# Mutating a minibinder against a HicB family antitoxin

The target is a bacterial HicB family antitoxin from a type II toxin-antitoxin system.

Target sequence: MRYPIAIEPGTDGSAYGVIVPDLPGCFSAGNTLDEAVANAEEAILLFLEDAIEEGTMPPAASTLEALRSRADFSGWTWALANVDLAKLSTKAVRVNITVPDRLLTAIDSYAERHGETRSGFLTRAAMEAMRAA

Starting binder: MKYSDLEQGIALVGDEIFLEIAREKGKKKYYVFKYDKKTKKAKQIKPKGDDPSYKNYDDMLELVEDEDVKKAIKENEEKIKKALQ

All structures and mutation effects here are computed, and none has been measured in an experiment.

Step 1. K34I is predicted to be harmless, but no improvement. Lysine and isoleucine both only graze the target's F27 from the binder's third strand, so the extra hydrophobicity seems to find little to bury. The starting design remains the incumbent, the best so far and the base for each new step.

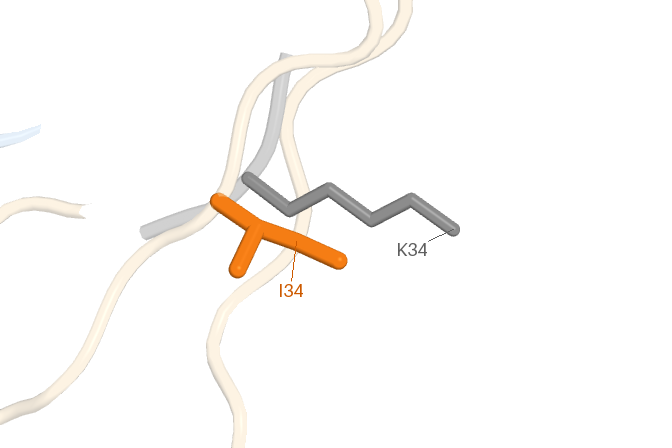
K34I, with no target residue close enough to draw; close-ups show old side chains in gray, new ones in orange and target residues in blue. The close-ups each come from a single predicted structure, whose polar contacts are dashed; a bond that most other predictions lack is treated as absent in the text.

Step 2. E20Y/F33R/Y35I brings a predicted loss. In the incumbent, the binder's E20 hydrogen-bonds to the backbone of target G25, F33 rests on target P24, G25 and F27, and Y35 covers target F27, S28 and A29. Changing all three disturbs much of the surface around F27, but the variant has no reliable pose and no single mutation can be blamed.

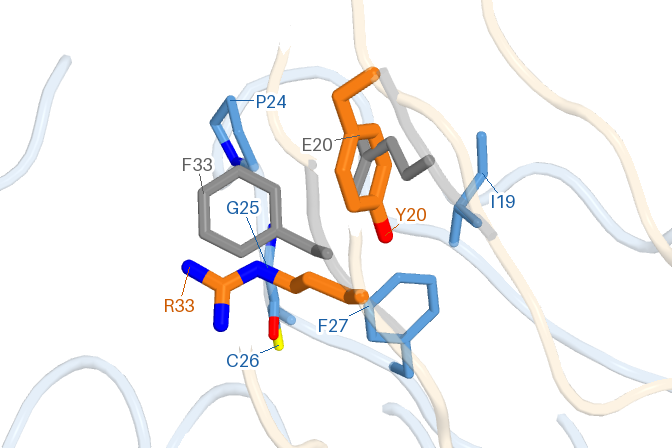
E20Y and F33R overlaid on the earlier pose, near target P24, G25 and F27.

Step 3. Y3K/Q8Y/E20Y is predicted to be harmful. The binder's Y3 lies against target F47 and T56, and Q8 makes a backbone hydrogen bond with target R70. Putting a charge beside F47 could hurt, as could losing the glutamate at 20, though the uncertain model cannot separate these explanations.

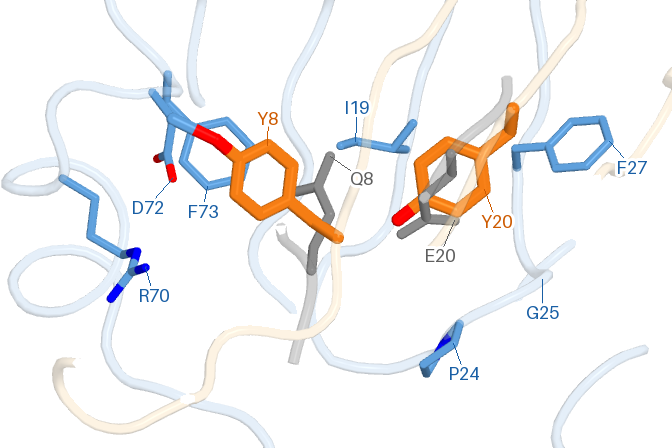
Q8Y and E20Y with target P24, G25, F27, R70 and F73.

Step 4. With K37E, the result is a predicted loss. The binder's K37 reaches from a loop to form a salt bridge with target E8. The variant cannot be placed with confidence, but the likely explanation is simple: an attractive pair becomes two negative charges that repel.

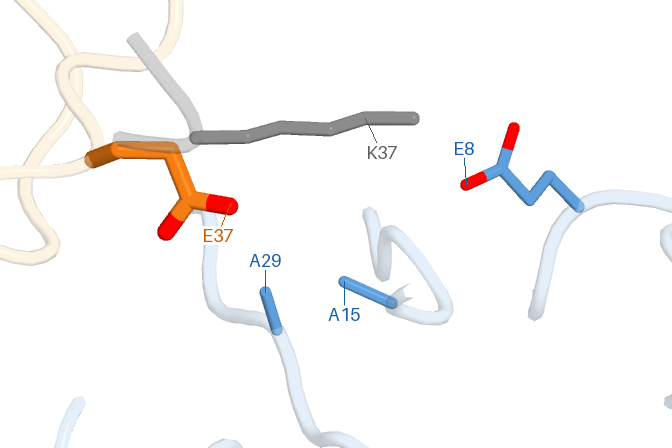
K37E overlaid on the earlier pose, with target E8, A15 and A29.

Step 5. E20D is predicted to be harmful. Aspartate keeps the charge but is one methylene shorter. Although its placement is uncertain, it may be unable to reach the target's G25 backbone while also lying against P24 and F27, as glutamate does.

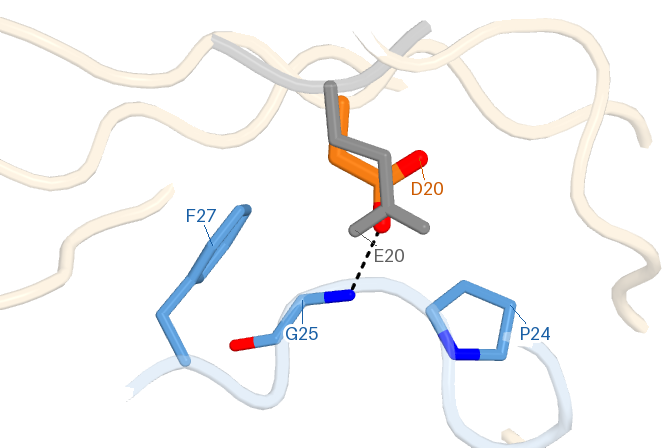
E20D beside target P24, G25 and F27.

Step 6. S4V leaves the prediction about level and is not kept. The serine, in a binder loop, brushes target P59, while valine makes no lasting contact. Elsewhere the binder's F18 slips off target V18, with no evident cost.

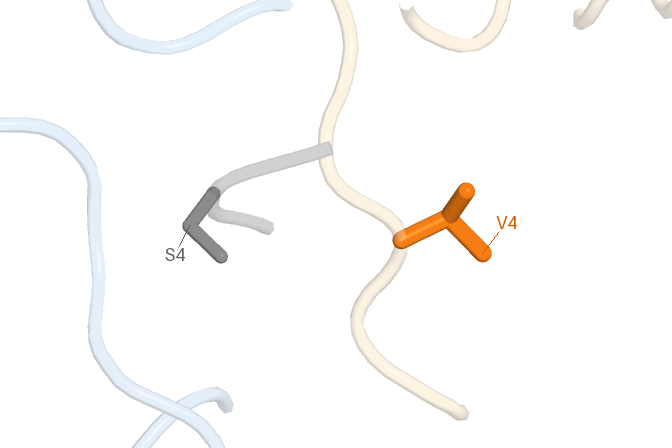
S4V, with the old binder overlaid on the new pose and no target residue near enough to draw.

Step 7. E20F yields a predicted loss. A ring might seem a good match for target P24 and F27, but phenylalanine's side chain cannot hydrogen-bond to G25. No dependable pose emerges, so the missing bond is a plausible cause, as is crowding.

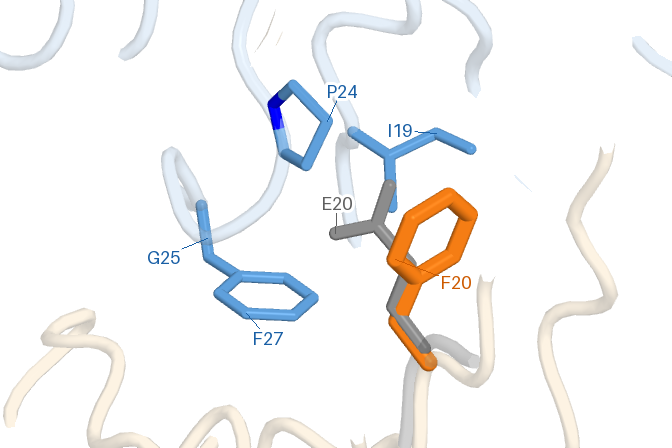
E20F overlaid on the earlier pose, with target I19, P24, G25 and F27.

Step 8. A11M/F18W/A22L is predicted to be harmful. The binder's F18 already sits against target G17, V18, I19, F27 and W76, with A11 at the edge of I19 and W76, and A22 against P24. Enlarging all three may overfill the interface, though the model is too uncertain to show a clash.

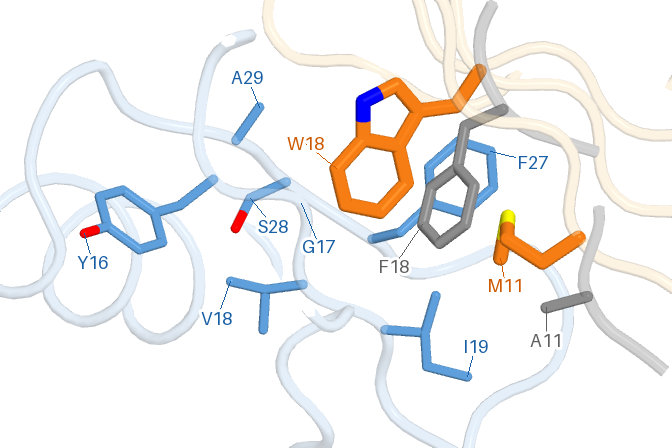
F18W and A11M among target G17, V18, I19 and F27.

Step 9. For L6M/V13L/Y35F, the outcome is a predicted loss. The original side chains meet the target at P24 (binder L6), at E8 and W76 (V13), and from F27 to A29 (Y35). The swaps are conservative, hinting that shape or the tyrosine hydroxyl matters, but there is no trustworthy pose to settle it.

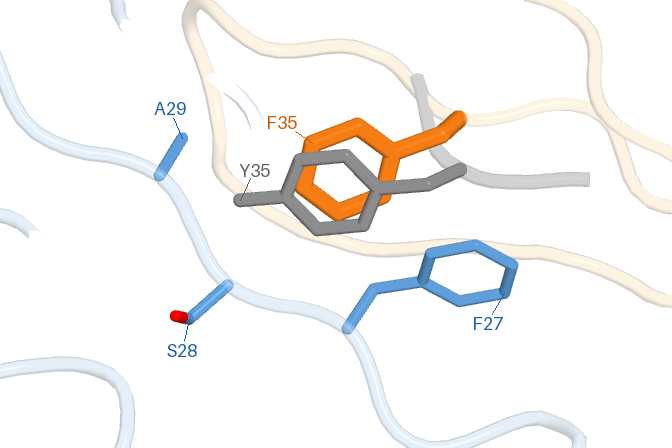
Y35F overlaid on the earlier pose, beside target F27, S28 and A29.

Step 10. Q8V/K34I/Y35R is predicted to be harmful. K34I was neutral alone, so suspicion falls on the other two. Valine replaces the residue whose backbone bonds to target R70, and arginine replaces the ring over target F27 to A29 with a flexible, charged chain. The variant's position is unresolved.

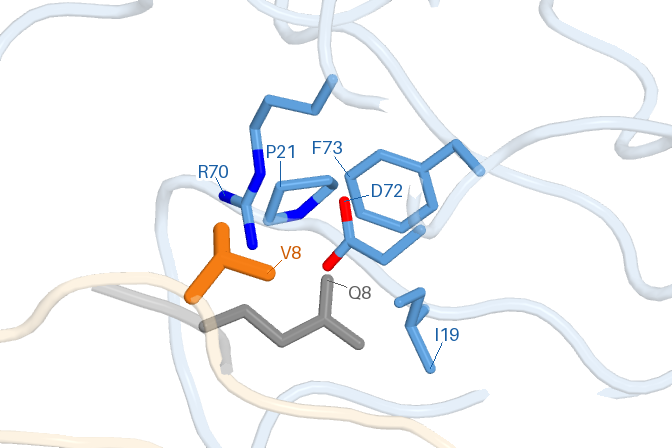
Q8V overlaid on the earlier pose, near target I19, P21, R70 and F73.

Step 11. G9L makes no appreciable predicted difference and is dropped. The glycine, on the binder's first strand, only skims target R70 and D72. Where leucine would sit is unclear, since this variant lacks a reliable pose.

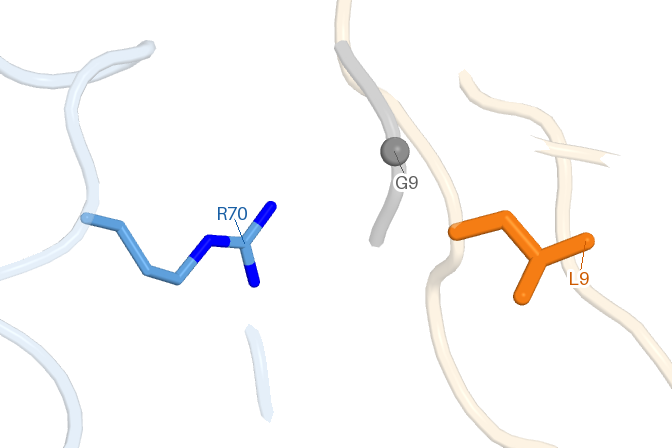
G9L with target R70.

Step 12. G9Y is predicted to be harmless, and the incumbent stays. Again the placement is doubtful, so contacts cannot explain the result. Together with leucine, it suggests that bulk at binder position 9 earns nothing in this background.

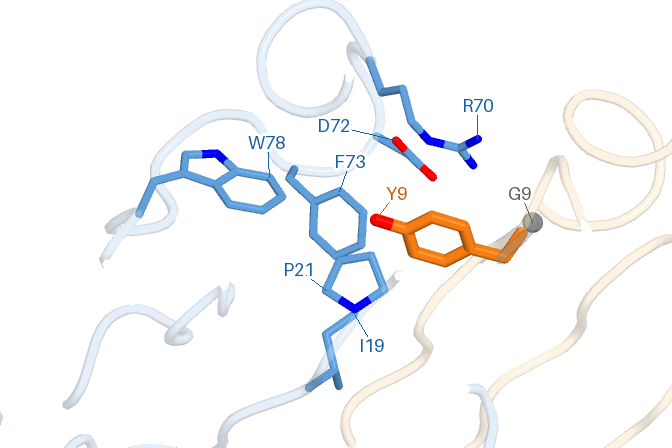
G9Y near target P21, R70, D72 and F73.

Step 13. Y35A gives a predicted loss. Alanine removes the ring that covers target F27, S28 and A29. The new pose is uncertain, but this lone mutation shows that the binder's Y35 matters to the prediction, probably through the surface it buries.

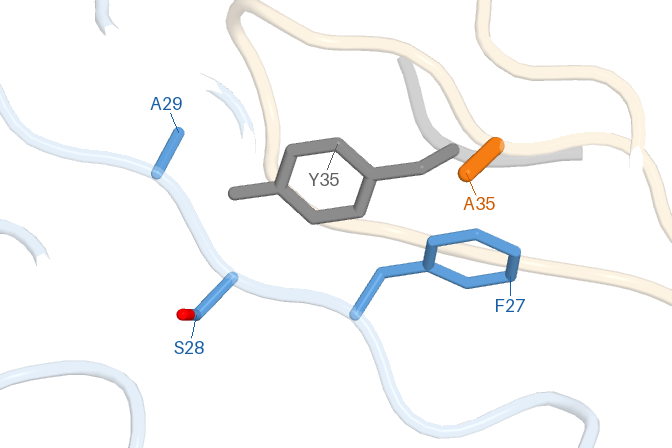
Y35A facing target F27, S28 and A29.

Step 14. Q8L produces a large predicted gain and becomes the incumbent. The backbone hydrogen bond with target R70 survives, and leucine adds contact with target P21. A nonpolar side chain plausibly suits the proline ring better than glutamine's amide does. The binder's E20 loses touch with target P24, a cost that is evidently outweighed.

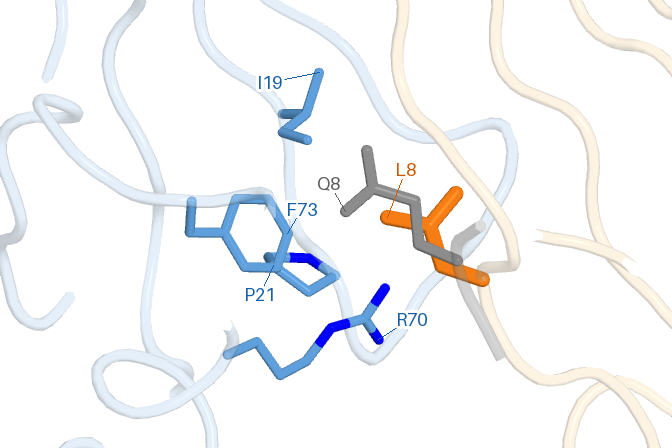
Q8L among target I19, P21, R70 and F73.

Step 15. E7F/G9D/K37Q suffers a large predicted loss. In the new incumbent, the binder's E7 has no stable target contact, G9 makes a backbone hydrogen bond with target R70, and K37 pairs with target E8. Glutamine cannot form that salt bridge, and aspartate may be unwelcome near target D72. Without a credible pose, both remain guesses.

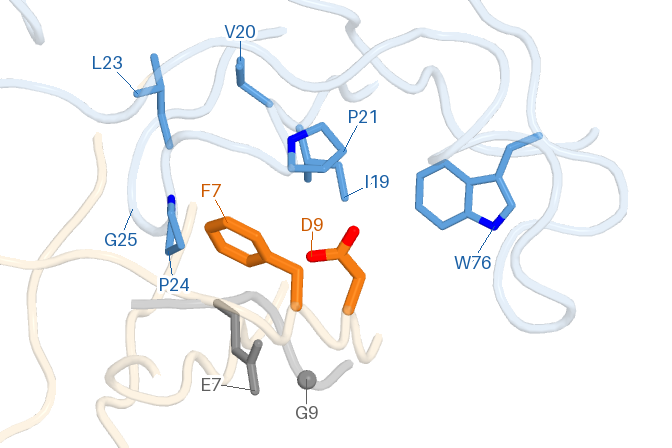
E7F and G9D overlaid on the earlier pose, with target I19, P21, P24 and W76.

Step 16. E20F, now on the Q8L background, is predicted to be very harmful. Glutamate here still bonds to the target's G25 backbone and touches F27. The variant is again poorly placed, but the repeated result suggests that a hydrophobic ring cannot substitute for this polar anchor.

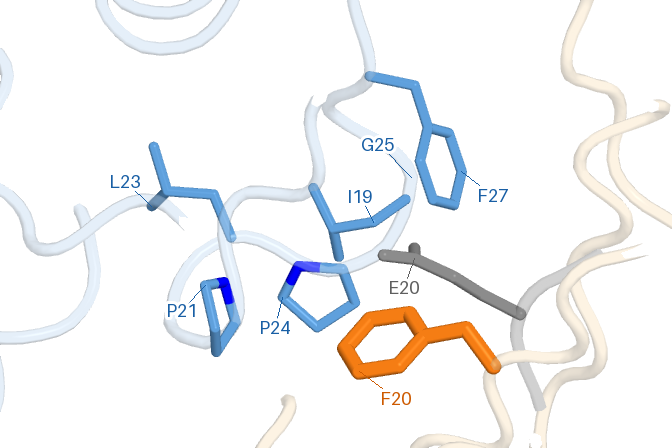
E20F near target I19, P24, G25 and F27.

Step 17. F33R/K34D/K37R comes out as a predicted loss. The binder's R37 keeps the salt bridge with target E8, but R33 holds only G25 and F27, giving up P24, and D34 no longer grazes F27. Elsewhere, binder E20 regains P24, while L8 loses its bond to target R70 and Y3 leaves target A51. Removing the ring at 33 is a reasonable suspect, though it is not tested alone.

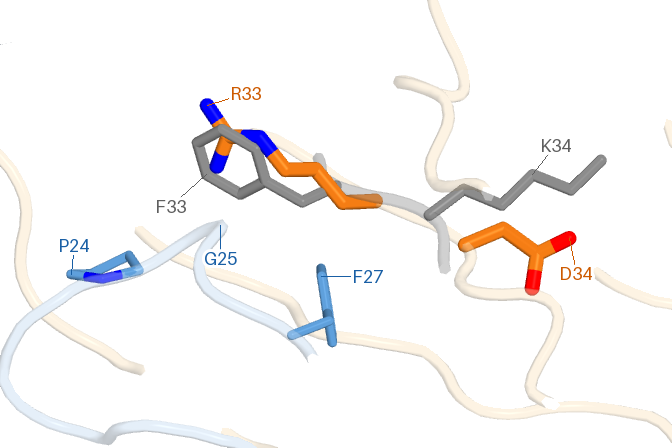
F33R and K34D beside target P24, G25 and F27.

Step 18. G9A/F18L/A42G is predicted to be helpful, and all three mutations carry forward. The binder's A9 preserves the backbone bond to target R70. L18 retains target E8, G17 and F27 but releases V18 and I19, and G42, on the fourth strand, largely withdraws from F27. Meanwhile, binder A11 gains target W76 and E20 gains I19. Smaller residues at 18 and 42 may let their neighbours settle closer, and alanine may stiffen the first strand, but the credit belongs to the set.

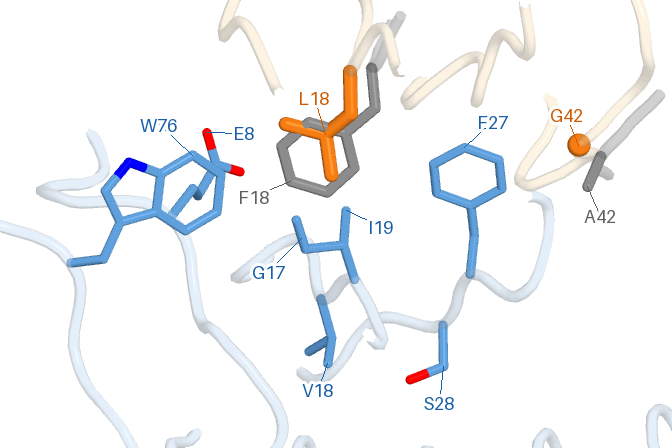
F18L and A42G with target E8, G17, V18, I19 and F27.

Step 19. S4D delivers a predicted gain and is kept. Serine skims target M57 and P59, and aspartate only skims T56, so direct contact explains little. The binder's N-terminus appears to rearrange: M1 settles on target F47 and A51, Y3 leaves F47, and L6 meets target P24. Since valine at position 4 was neutral earlier, aspartate may act by favoring a different loop shape.

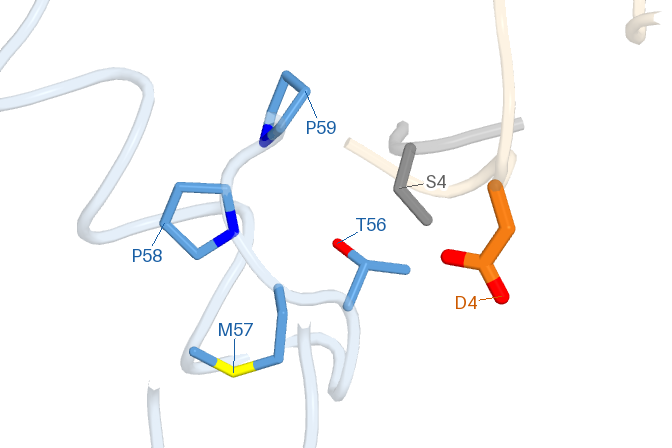
S4D near target T56, M57, P58 and P59.

The best design overall carries S4D/Q8L/G9A/F18L/A42G. It shows a large predicted gain over the start, and its interface is modelled with confidence.

Final binder: MKYDDLELAIALVGDEILLEIAREKGKKKYYVFKYDKKTKKGKQIKPKGDDPSYKNYDDMLELVEDEDVKKAIKENEEKIKKALQ

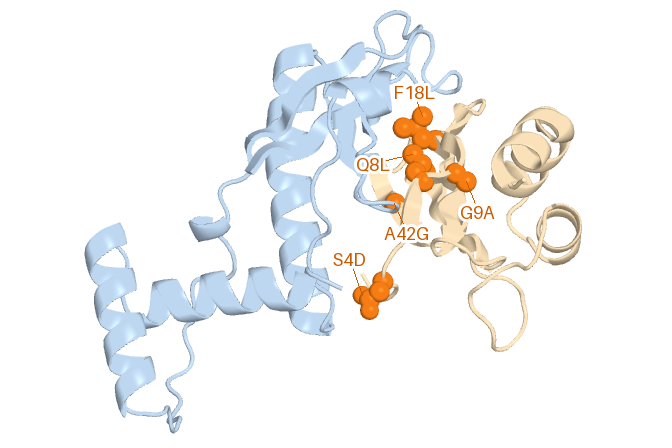
The final complex, with the target in pale blue, the binder in pale orange and the mutated side chains as orange spheres.

What does this target want from a binder? The predictions favor nonpolar cover around its exposed F27 and neighbouring prolines. Binder Y35 spans F27 to A29, F33 covers P24, G25 and F27, and L6 and A22 flank P24. Leucine at 18 fits against G17, V18 and F27, with V13 on W76. Leucine at 8, against P21, is the clearest single improvement.

Polar anchors complete the favored interface: glutamate at binder position 20 for the target's G25 backbone, a positive side chain at 37 for E8, and backbone bonds from 8 and 9 to R70. Aspartate at 4 is favored too, perhaps because it helps M1 lie on F47 and A51, with a backbone bond to E54.

The predictions argue against shortening binder E20 or making it aromatic, stripping the ring from 35, and reversing the charge at 37. More tentatively, they disfavor arginine at 33 and enlarging 11, 18 and 22 together. Hydrophobic swaps at 4 and 34, or bulky ones at 9, bring no predicted benefit.